The target was a Bet v I/major latex protein domain-containing protein from Malvoideae, a subfamily of the mallows.

Target sequence: MGVVTYNYDSTSPVAPARLFKAFVLEADKVWPIAAPHAIQSIEVEANPVPGSIVKINFVEGLPFQYMKHQIGGHDENKFSYSYSLIEGGPLGDKLEKINYENKFEAAVGGGSVCKSSMKFYTFGDYVITEDEIKALIKGSEGVYKAIEAYLLANPDACN

The starting design was a 77-residue helical minibinder: MEFSKVLAMFIYVQELLKELKENSDNPELVEELKKEHKELSRALAMNFDDEKALEKIYERLKKLAERVEEELEEAEQ

Predicted starting complex, target first:
Amino acid sequence: MGVVTYNYDSTSPVAPARLFKAFVLEADKVWPIAAPHAIQSIEVEANPVPGSIVKINFVEGLPFQYMKHQIGGHDENKFSYSYSLIEGGPLGDKLEKINYENKFEAAVGGGSVCKSSMKFYTFGDYVITEDEIKALIKGSEGVYKAIEAYLLANPDACN
Amino acid sequence: MEFSKVLAMFIYVQELLKELKENSDNPELVEELKKEHKELSRALAMNFDDEKALEKIYERLKKLAERVEEELEEAEQ
Repeated sequence: MGVVTYNYDSTSPVAPARLFKAFVLEADKVWPIAAPHAIQSIEVEANPVPGSIVKINFVEGLPFQYMKHQIGGHDENKFSYSYSLIEGGPLGDKLEKINYENKFEAAVGGGSVCKSSMKFYTFGDYVITEDEIKALIKGSEGVYKAIEAYLLANPDACN
Repeated sequence: MEFSKVLAMFIYVQELLKELKENSDNPELVEELKKEHKELSRALAMNFDDEKALEKIYERLKKLAERVEEELEEAEQ
């Protein structure tokens, strides 16, 4: 029954518009191609709207079999988007959901600053710790690095 | 070793295995080679930020690539 907020920033040499396309608009095509070692497939309807479900299926043998995200919304002019992890992945029996709000901003000198806000909704008296949050973030970092590498190696992708 | 270099080799072997599956008359061998690739997939996902582990994964991928290339050459005859 608690809520814990964790904010963090990261940087990328890739421009905000390209990151937004790869992570939001074209994720179902990009993620399996860019990170085939971890992502088996993404299931989503063709024109997703707020409330639409995105199911991410992981390669067999990884710690998680799948995750379901519920789309919150996005702003193509601000390169911002929100969604909730509502099933699977790290949720287990202690986390009800995780709400994500993300934004890609142009960095001075090129590339992007990636701003992320996470809200962890817990059951009962459980309070998620910063160390547990950092472990969750690290668990997804490999996929994000693979997508970034893909965009750098393929200049025409998501342009 | 950089993660991106190892991932590129992983993807290269993936494409070689797709080609071998289309051209090989030995499905048991293809599945054996795919099993090694799948084990390396897990290793890569779990060790993306460990430079020494990445070097070992890369060497295994390189050996796998050489083996699949040999099988593809035989299938072309």

The site comprised the target's loops around Pro36 and His37 and from Glu60 to Pro63, plus a helical stretch from Lys138 to Ala146. All structures and binding effects here were computed, and none was tested experimentally.

## Step 1: Position 38

Mutating lysine 38 to glycine in the binder's second helix greatly reduced predicted binding. Lys38 had formed a salt bridge with target Glu60, whereas glycine made no steady contact. The starting design probably depended on that charge pair.

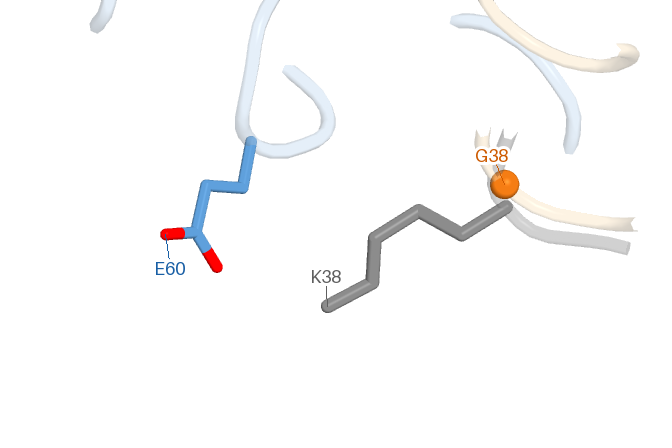
Lysine 38 to glycine beside target Glu60, with the old side chain gray, the new orange and target residues blue. Each close-up shows one of several predicted models, with close polar atoms joined by dashes; the description keeps to bonds found in a majority of the models.

## Step 2: Positions 4, 14, 38 and 41

Changing serine 4 to glutamine, glutamine 14 to alanine, lysine 38 to phenylalanine and serine 41 to glycine was predicted to be strongly deleterious. No reliable binding arrangement emerged. Besides the salt bridge, the mutations removed side chains that had rested on target Pro36 (Gln14) and hydrogen-bonded to the target's His37 backbone (Ser41).

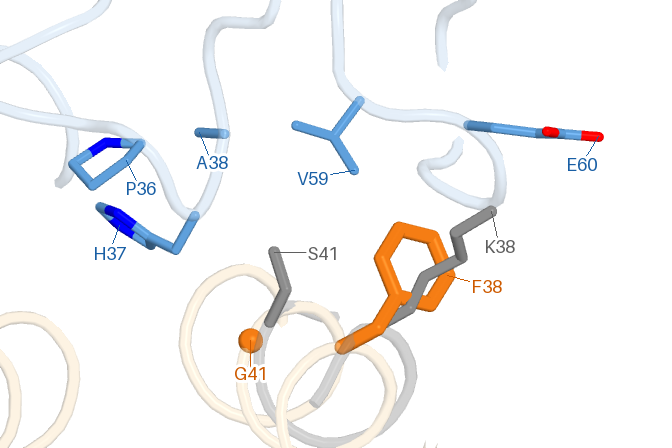
Serine 41 to glycine and lysine 38 to phenylalanine, near target His37 and Glu60.

## Step 3: Positions 34, 42, 45 and 46

With lysine 34 to arginine, arginine 42 to lysine, alanine 45 to asparagine and methionine 46 to tyrosine, all in the second helix, predicted binding was improved. Ala45 had rested only on target Leu62, while asparagine also reached Gly142 and hydrogen-bonded to His37 and the backbone of Gly139 and Val143. Tyr46 kept methionine's contact with target Pro63 and added Lys138 and Gly139. Binder Arg34 and Lys42 made only glancing contacts.

Bridging the target's loops and helix plausibly helped, though no single mutation could be credited. This became the working design.

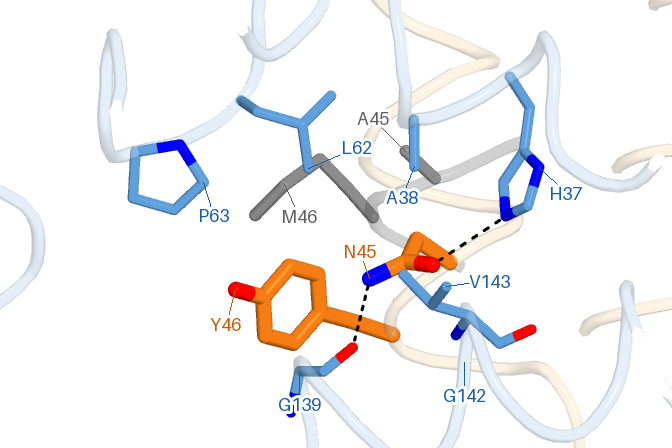
Alanine 45 to asparagine and methionine 46 to tyrosine, among target His37, Pro63, Gly139 and Val143.

## Step 4: Positions 3, 38, 42 and 48

Predicted binding fell sharply with phenylalanine 3 to methionine, lysine 38 to arginine, lysine 42 to asparagine and phenylalanine 48 to glutamine. The variant could not be placed confidently. Phe3, in the binder's first helix, had covered target Lys145 and Ala146, while Phe48, in a binder loop, had lain across Lys138, Glu141, Gly142 and Lys145. Flexible replacements may have covered that helix poorly.

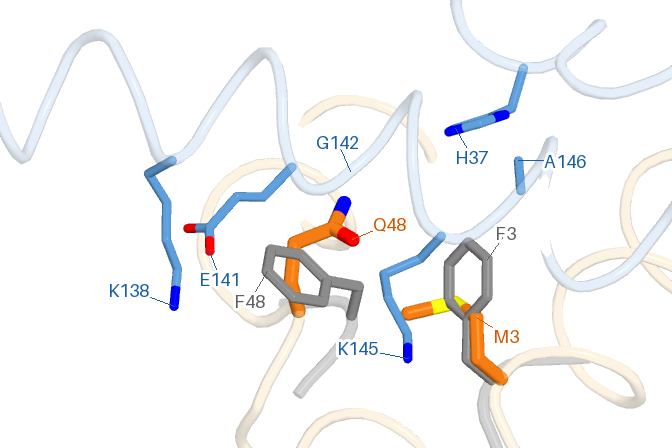
Phenylalanine 48 to glutamine and phenylalanine 3 to methionine, overlaid on the earlier pose by target Gly142 and Lys145.

## Step 5: Positions 34, 45, 46 and 48

Arginine 34 to leucine, asparagine 45 to glutamate, tyrosine 46 to methionine and phenylalanine 48 to tyrosine together were predicted to be highly deleterious. The complex was too uncertain to interpret. One possible cost was placing a negative charge where Asn45 had bonded to the target's backbone.

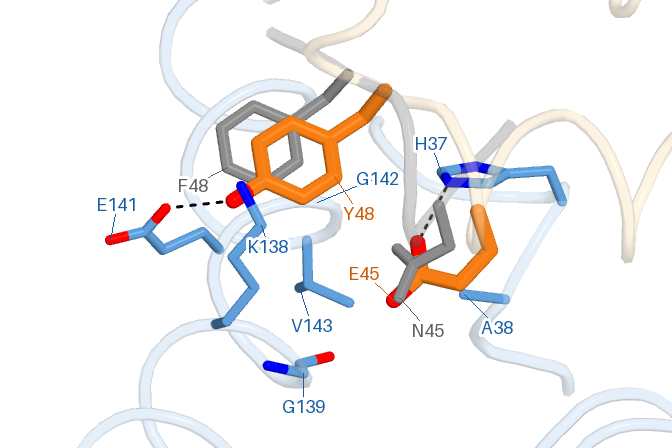
Asparagine 45 to glutamate and phenylalanine 48 to tyrosine, near target His37, Gly139 and Gly142.

## Step 6: Positions 3, 45, 48 and 49

Combining phenylalanine 3 to methionine, asparagine 45 to histidine, phenylalanine 48 to tyrosine and aspartate 49 to asparagine left predicted binding much reduced. No dependable pose was found. Binder Asp49 had formed a salt bridge with target Lys138, which neutral asparagine could not reproduce, but the other mutations also altered contacting residues.

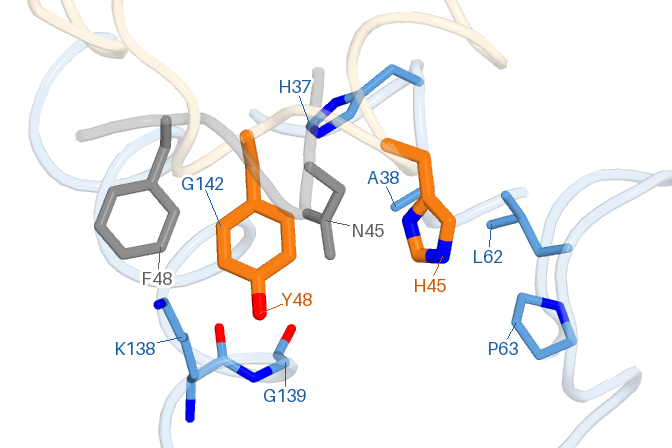
Asparagine 45 to histidine and phenylalanine 48 to tyrosine, near target His37, Lys138 and Gly142.

## Step 7: Position 10

Mutating phenylalanine 10 to tyrosine in the first helix was predicted to be beneficial. Either ring lay against target His37, the added hydroxyl found no evident partner, and binder Gln14 lost a hydrogen bond to the target's Pro36 backbone. The contacts did not explain the gain. Tyr10 joined the working design.

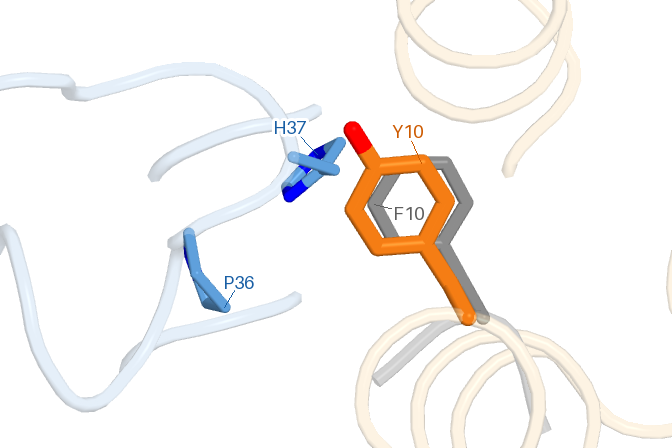
Phenylalanine 10 to tyrosine, beside target Pro36 and His37.

## Step 8: Positions 4, 11, 42 and 44

A large reduction in predicted binding followed serine 4 to threonine, isoleucine 11 to valine, lysine 42 to proline and leucine 44 to tyrosine. The binder had no convincing placement. Ile11, Lys42 and Leu44 had touched target Pro36, Pro63 and His37, respectively. Proline may have distorted the second helix, and tyrosine may have crowded the target's His37.

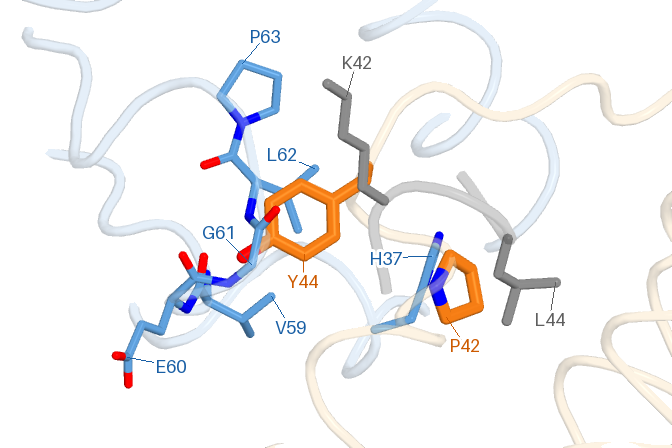
Lysine 42 to proline and leucine 44 to tyrosine, overlaid on the earlier pose by target His37 and Pro63.

## Step 9: Positions 7, 34, 42 and 45

Predicted binding was reduced by leucine 7 to serine, arginine 34 to tyrosine, lysine 42 to glutamine and asparagine 45 to arginine. The binder adopted a different pose. Position 7 left target His37 and Ala146 for Phe64, and position 34 lost the salt bridge with Glu60 that it had made in the working design.

Arg45 now paired with target Glu60 and bonded to the backbone of Val59, Leu62 and Phe64, while Gln42 bonded to that of Gly61. These polar contacts apparently did not compensate for leaving the original site.

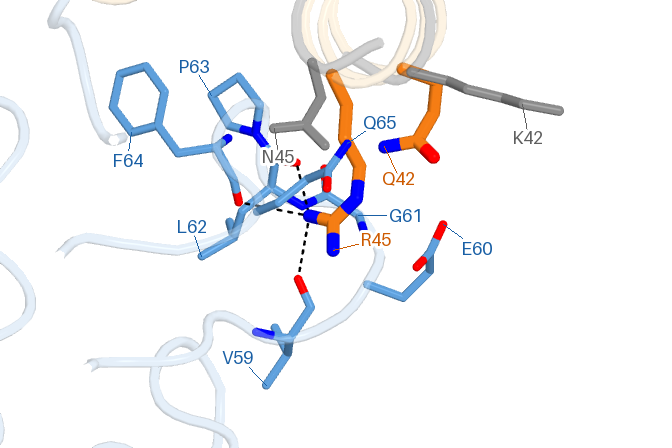
Asparagine 45 to arginine and lysine 42 to glutamine along target Val59 to Gln65, with the old binder overlaid on the new pose.

## Step 10: Position 45

On its own, asparagine 45 to glutamine was predicted to be strongly deleterious. Glutamine kept the hydrogen bonds to target His37 and Gly139 but lost the one to Val143, along with the packing against His37. Binder Arg34 also lost its salt bridge, and Tyr46 its contact with target Lys138. The extra methylene probably positioned the amide poorly and unsettled its neighbors.

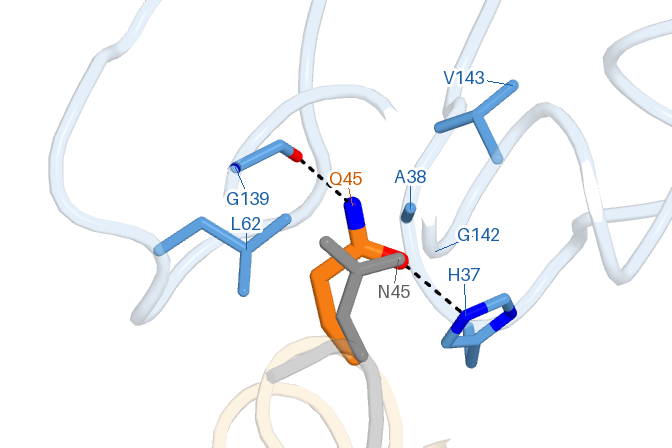
Asparagine 45 to glutamine, among target His37, Gly139, Gly142 and Val143.

## Step 11: Positions 4, 10, 38 and 48

Serine 4 to alanine, tyrosine 10 to histidine, lysine 38 to leucine and phenylalanine 48 to methionine greatly reduced predicted binding. The modeled pose was unreliable. Binder Ser4 and Lys38 had only grazed the target, so losing Tyr10 against target His37 or Phe48 against the target helix seemed likelier causes.

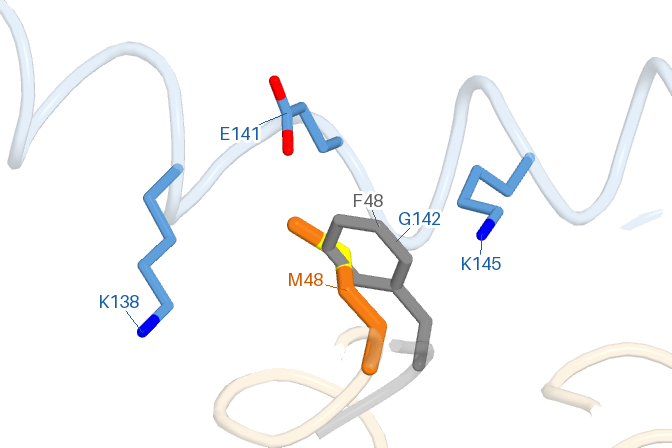
Phenylalanine 48 to methionine, beside target Lys138, Glu141, Gly142 and Lys145.

## Step 12: Positions 10, 38, 45 and 46

With tyrosine 10 to tryptophan, lysine 38 to asparagine, asparagine 45 to isoleucine and tyrosine 46 to threonine, predicted binding dropped steeply. Trp10 added contact with target Pro36, and Asn38 bonded to the target's Glu60 backbone. However, Ile45 touched only target His37, Ala38 and Leu62, and Thr46 made no steady contact. Both positions had thus let go of the target helix, a plausible reason for the decline.

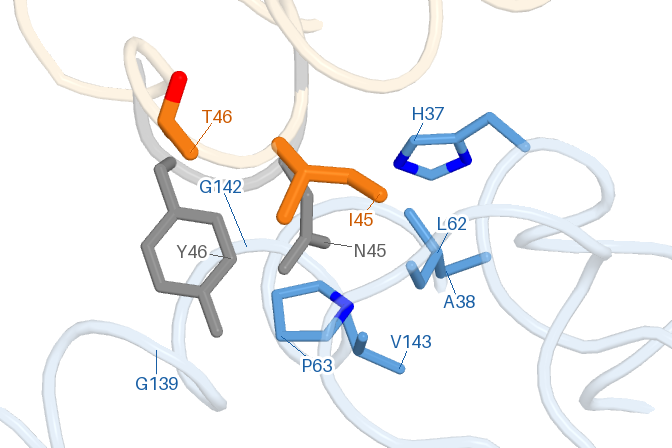
Asparagine 45 to isoleucine and tyrosine 46 to threonine, near target His37, Leu62, Pro63 and Gly139.

## Step 13: Positions 11, 34, 38 and 48

Changing isoleucine 11 to methionine, arginine 34 to lysine, lysine 38 to leucine and phenylalanine 48 to leucine was predicted to be markedly deleterious. No trustworthy complex resulted. Leucine may have been a poor substitute for a flat ring over target Gly142, though the binder's contacts with Pro36 and Glu60 were also at stake.

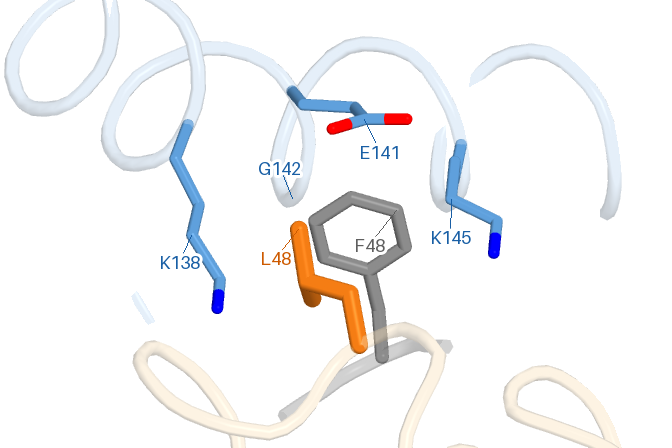
Phenylalanine 48 to leucine, beside target Lys138, Glu141, Gly142 and Lys145.

## Step 14: Positions 4, 7, 44 and 45

Predicted binding was greatly reduced after serine 4 to tryptophan, leucine 7 to phenylalanine, leucine 44 to glutamine and asparagine 45 to alanine. The binder's position was left uncertain. Leu7, Leu44 and Asn45 had all pressed against target His37, so changing their size or polarity together may have spoiled that fit.

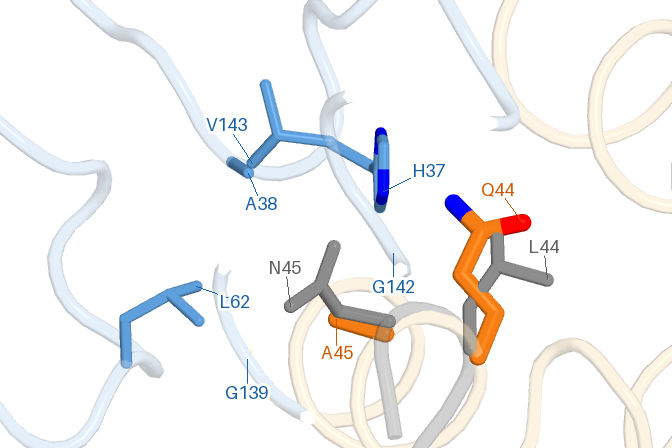
Asparagine 45 to alanine and leucine 44 to glutamine, overlaid on the earlier pose by target His37 and Gly142.

## Step 15: Positions 9, 38, 45 and 73

Methionine 9 to lysine, lysine 38 to glycine, asparagine 45 to leucine and glutamate 73 to lysine together improved predicted binding. Binder positions 9 and 73 made no steady target contact before or after. Leu45 gave up asparagine's hydrogen bonds but nestled among target His37, Ala38, Leu62, Gly142 and Val143. Unlike isoleucine in step 12, it reached the target helix, making hydrophobic fit a likely, though not isolated, explanation.

Gly38, costly in step 1, was tolerated here, perhaps because Lys38 had already become peripheral. Binder Arg34 lost its salt bridge, and Ser41 traded its hydrogen bond for packing on target His37. All these mutations entered the working design.

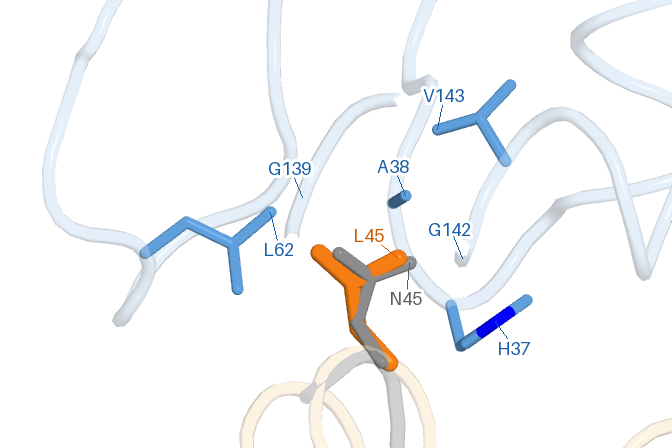
Asparagine 45 to leucine, among target His37, Ala38, Leu62, Gly142 and Val143.

## Step 16: Positions 3, 10, 41 and 49

Phenylalanine 3 to tyrosine, tyrosine 10 to glutamine, serine 41 to histidine and aspartate 49 to tryptophan were jointly predicted to be severely deleterious. No credible pose remained. The mutations removed a ring and added bulk beside target His37, and eliminated the charge paired with Lys138, any of which could have contributed.

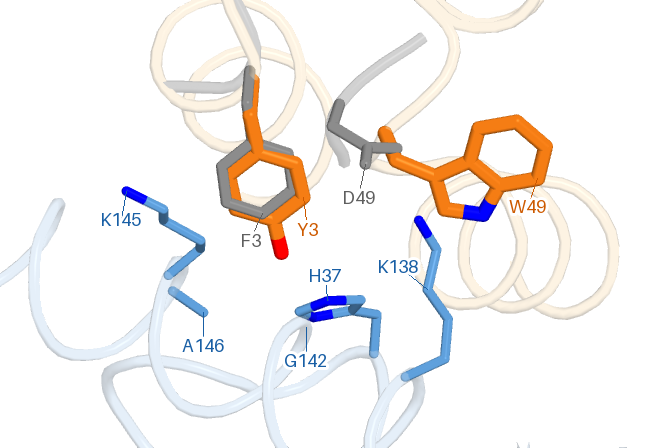
Phenylalanine 3 to tyrosine and aspartate 49 to tryptophan, overlaid on the earlier pose by target Lys138, Lys145 and Ala146.

## What this target wants

The best design came from step 15 and retained changes from steps 3 and 7. Its predicted binding was greatly improved over the start, with a confidently modeled interface.

Final sequence: MEFSKVLAKYIYVQELLKELKENSDNPELVEELRKEHGELSKALLYNFDDEKALEKIYERLKKLAERVEEELKEAEQ

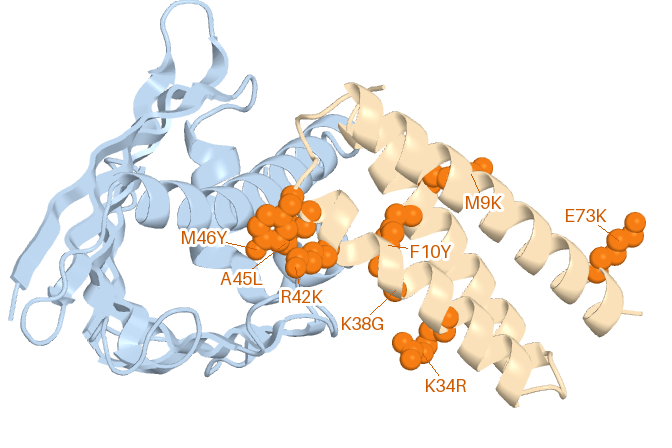
The final complex, with the target pale blue, the binder pale orange and side chains differing from the start as orange spheres.

The predictions favored a snug, largely hydrophobic binder face linking the target's loops to its helix. At binder position 45, leucine did this in the best design, while asparagine offered a polar alternative. Around target Pro36 and His37, the favored side chains were tyrosine at 10, aliphatic Leu7, Ile11 and Leu44, and small Ser41. Binder Lys42 lay along target Leu62 and Pro63, aromatic Phe3, Tyr46 and Phe48 covered the target helix, and acidic Asp49 paired with Lys138. A salt bridge to target Glu60 seemed important initially but was absent from the best design.

The predictions argued against glutamine at binder position 45. More tentatively, since these mutations came in groups, they disfavored charge at 45, proline in the second helix, extra bulk beside target His37, and replacing binder Phe3, Tyr46, Phe48 or Asp49.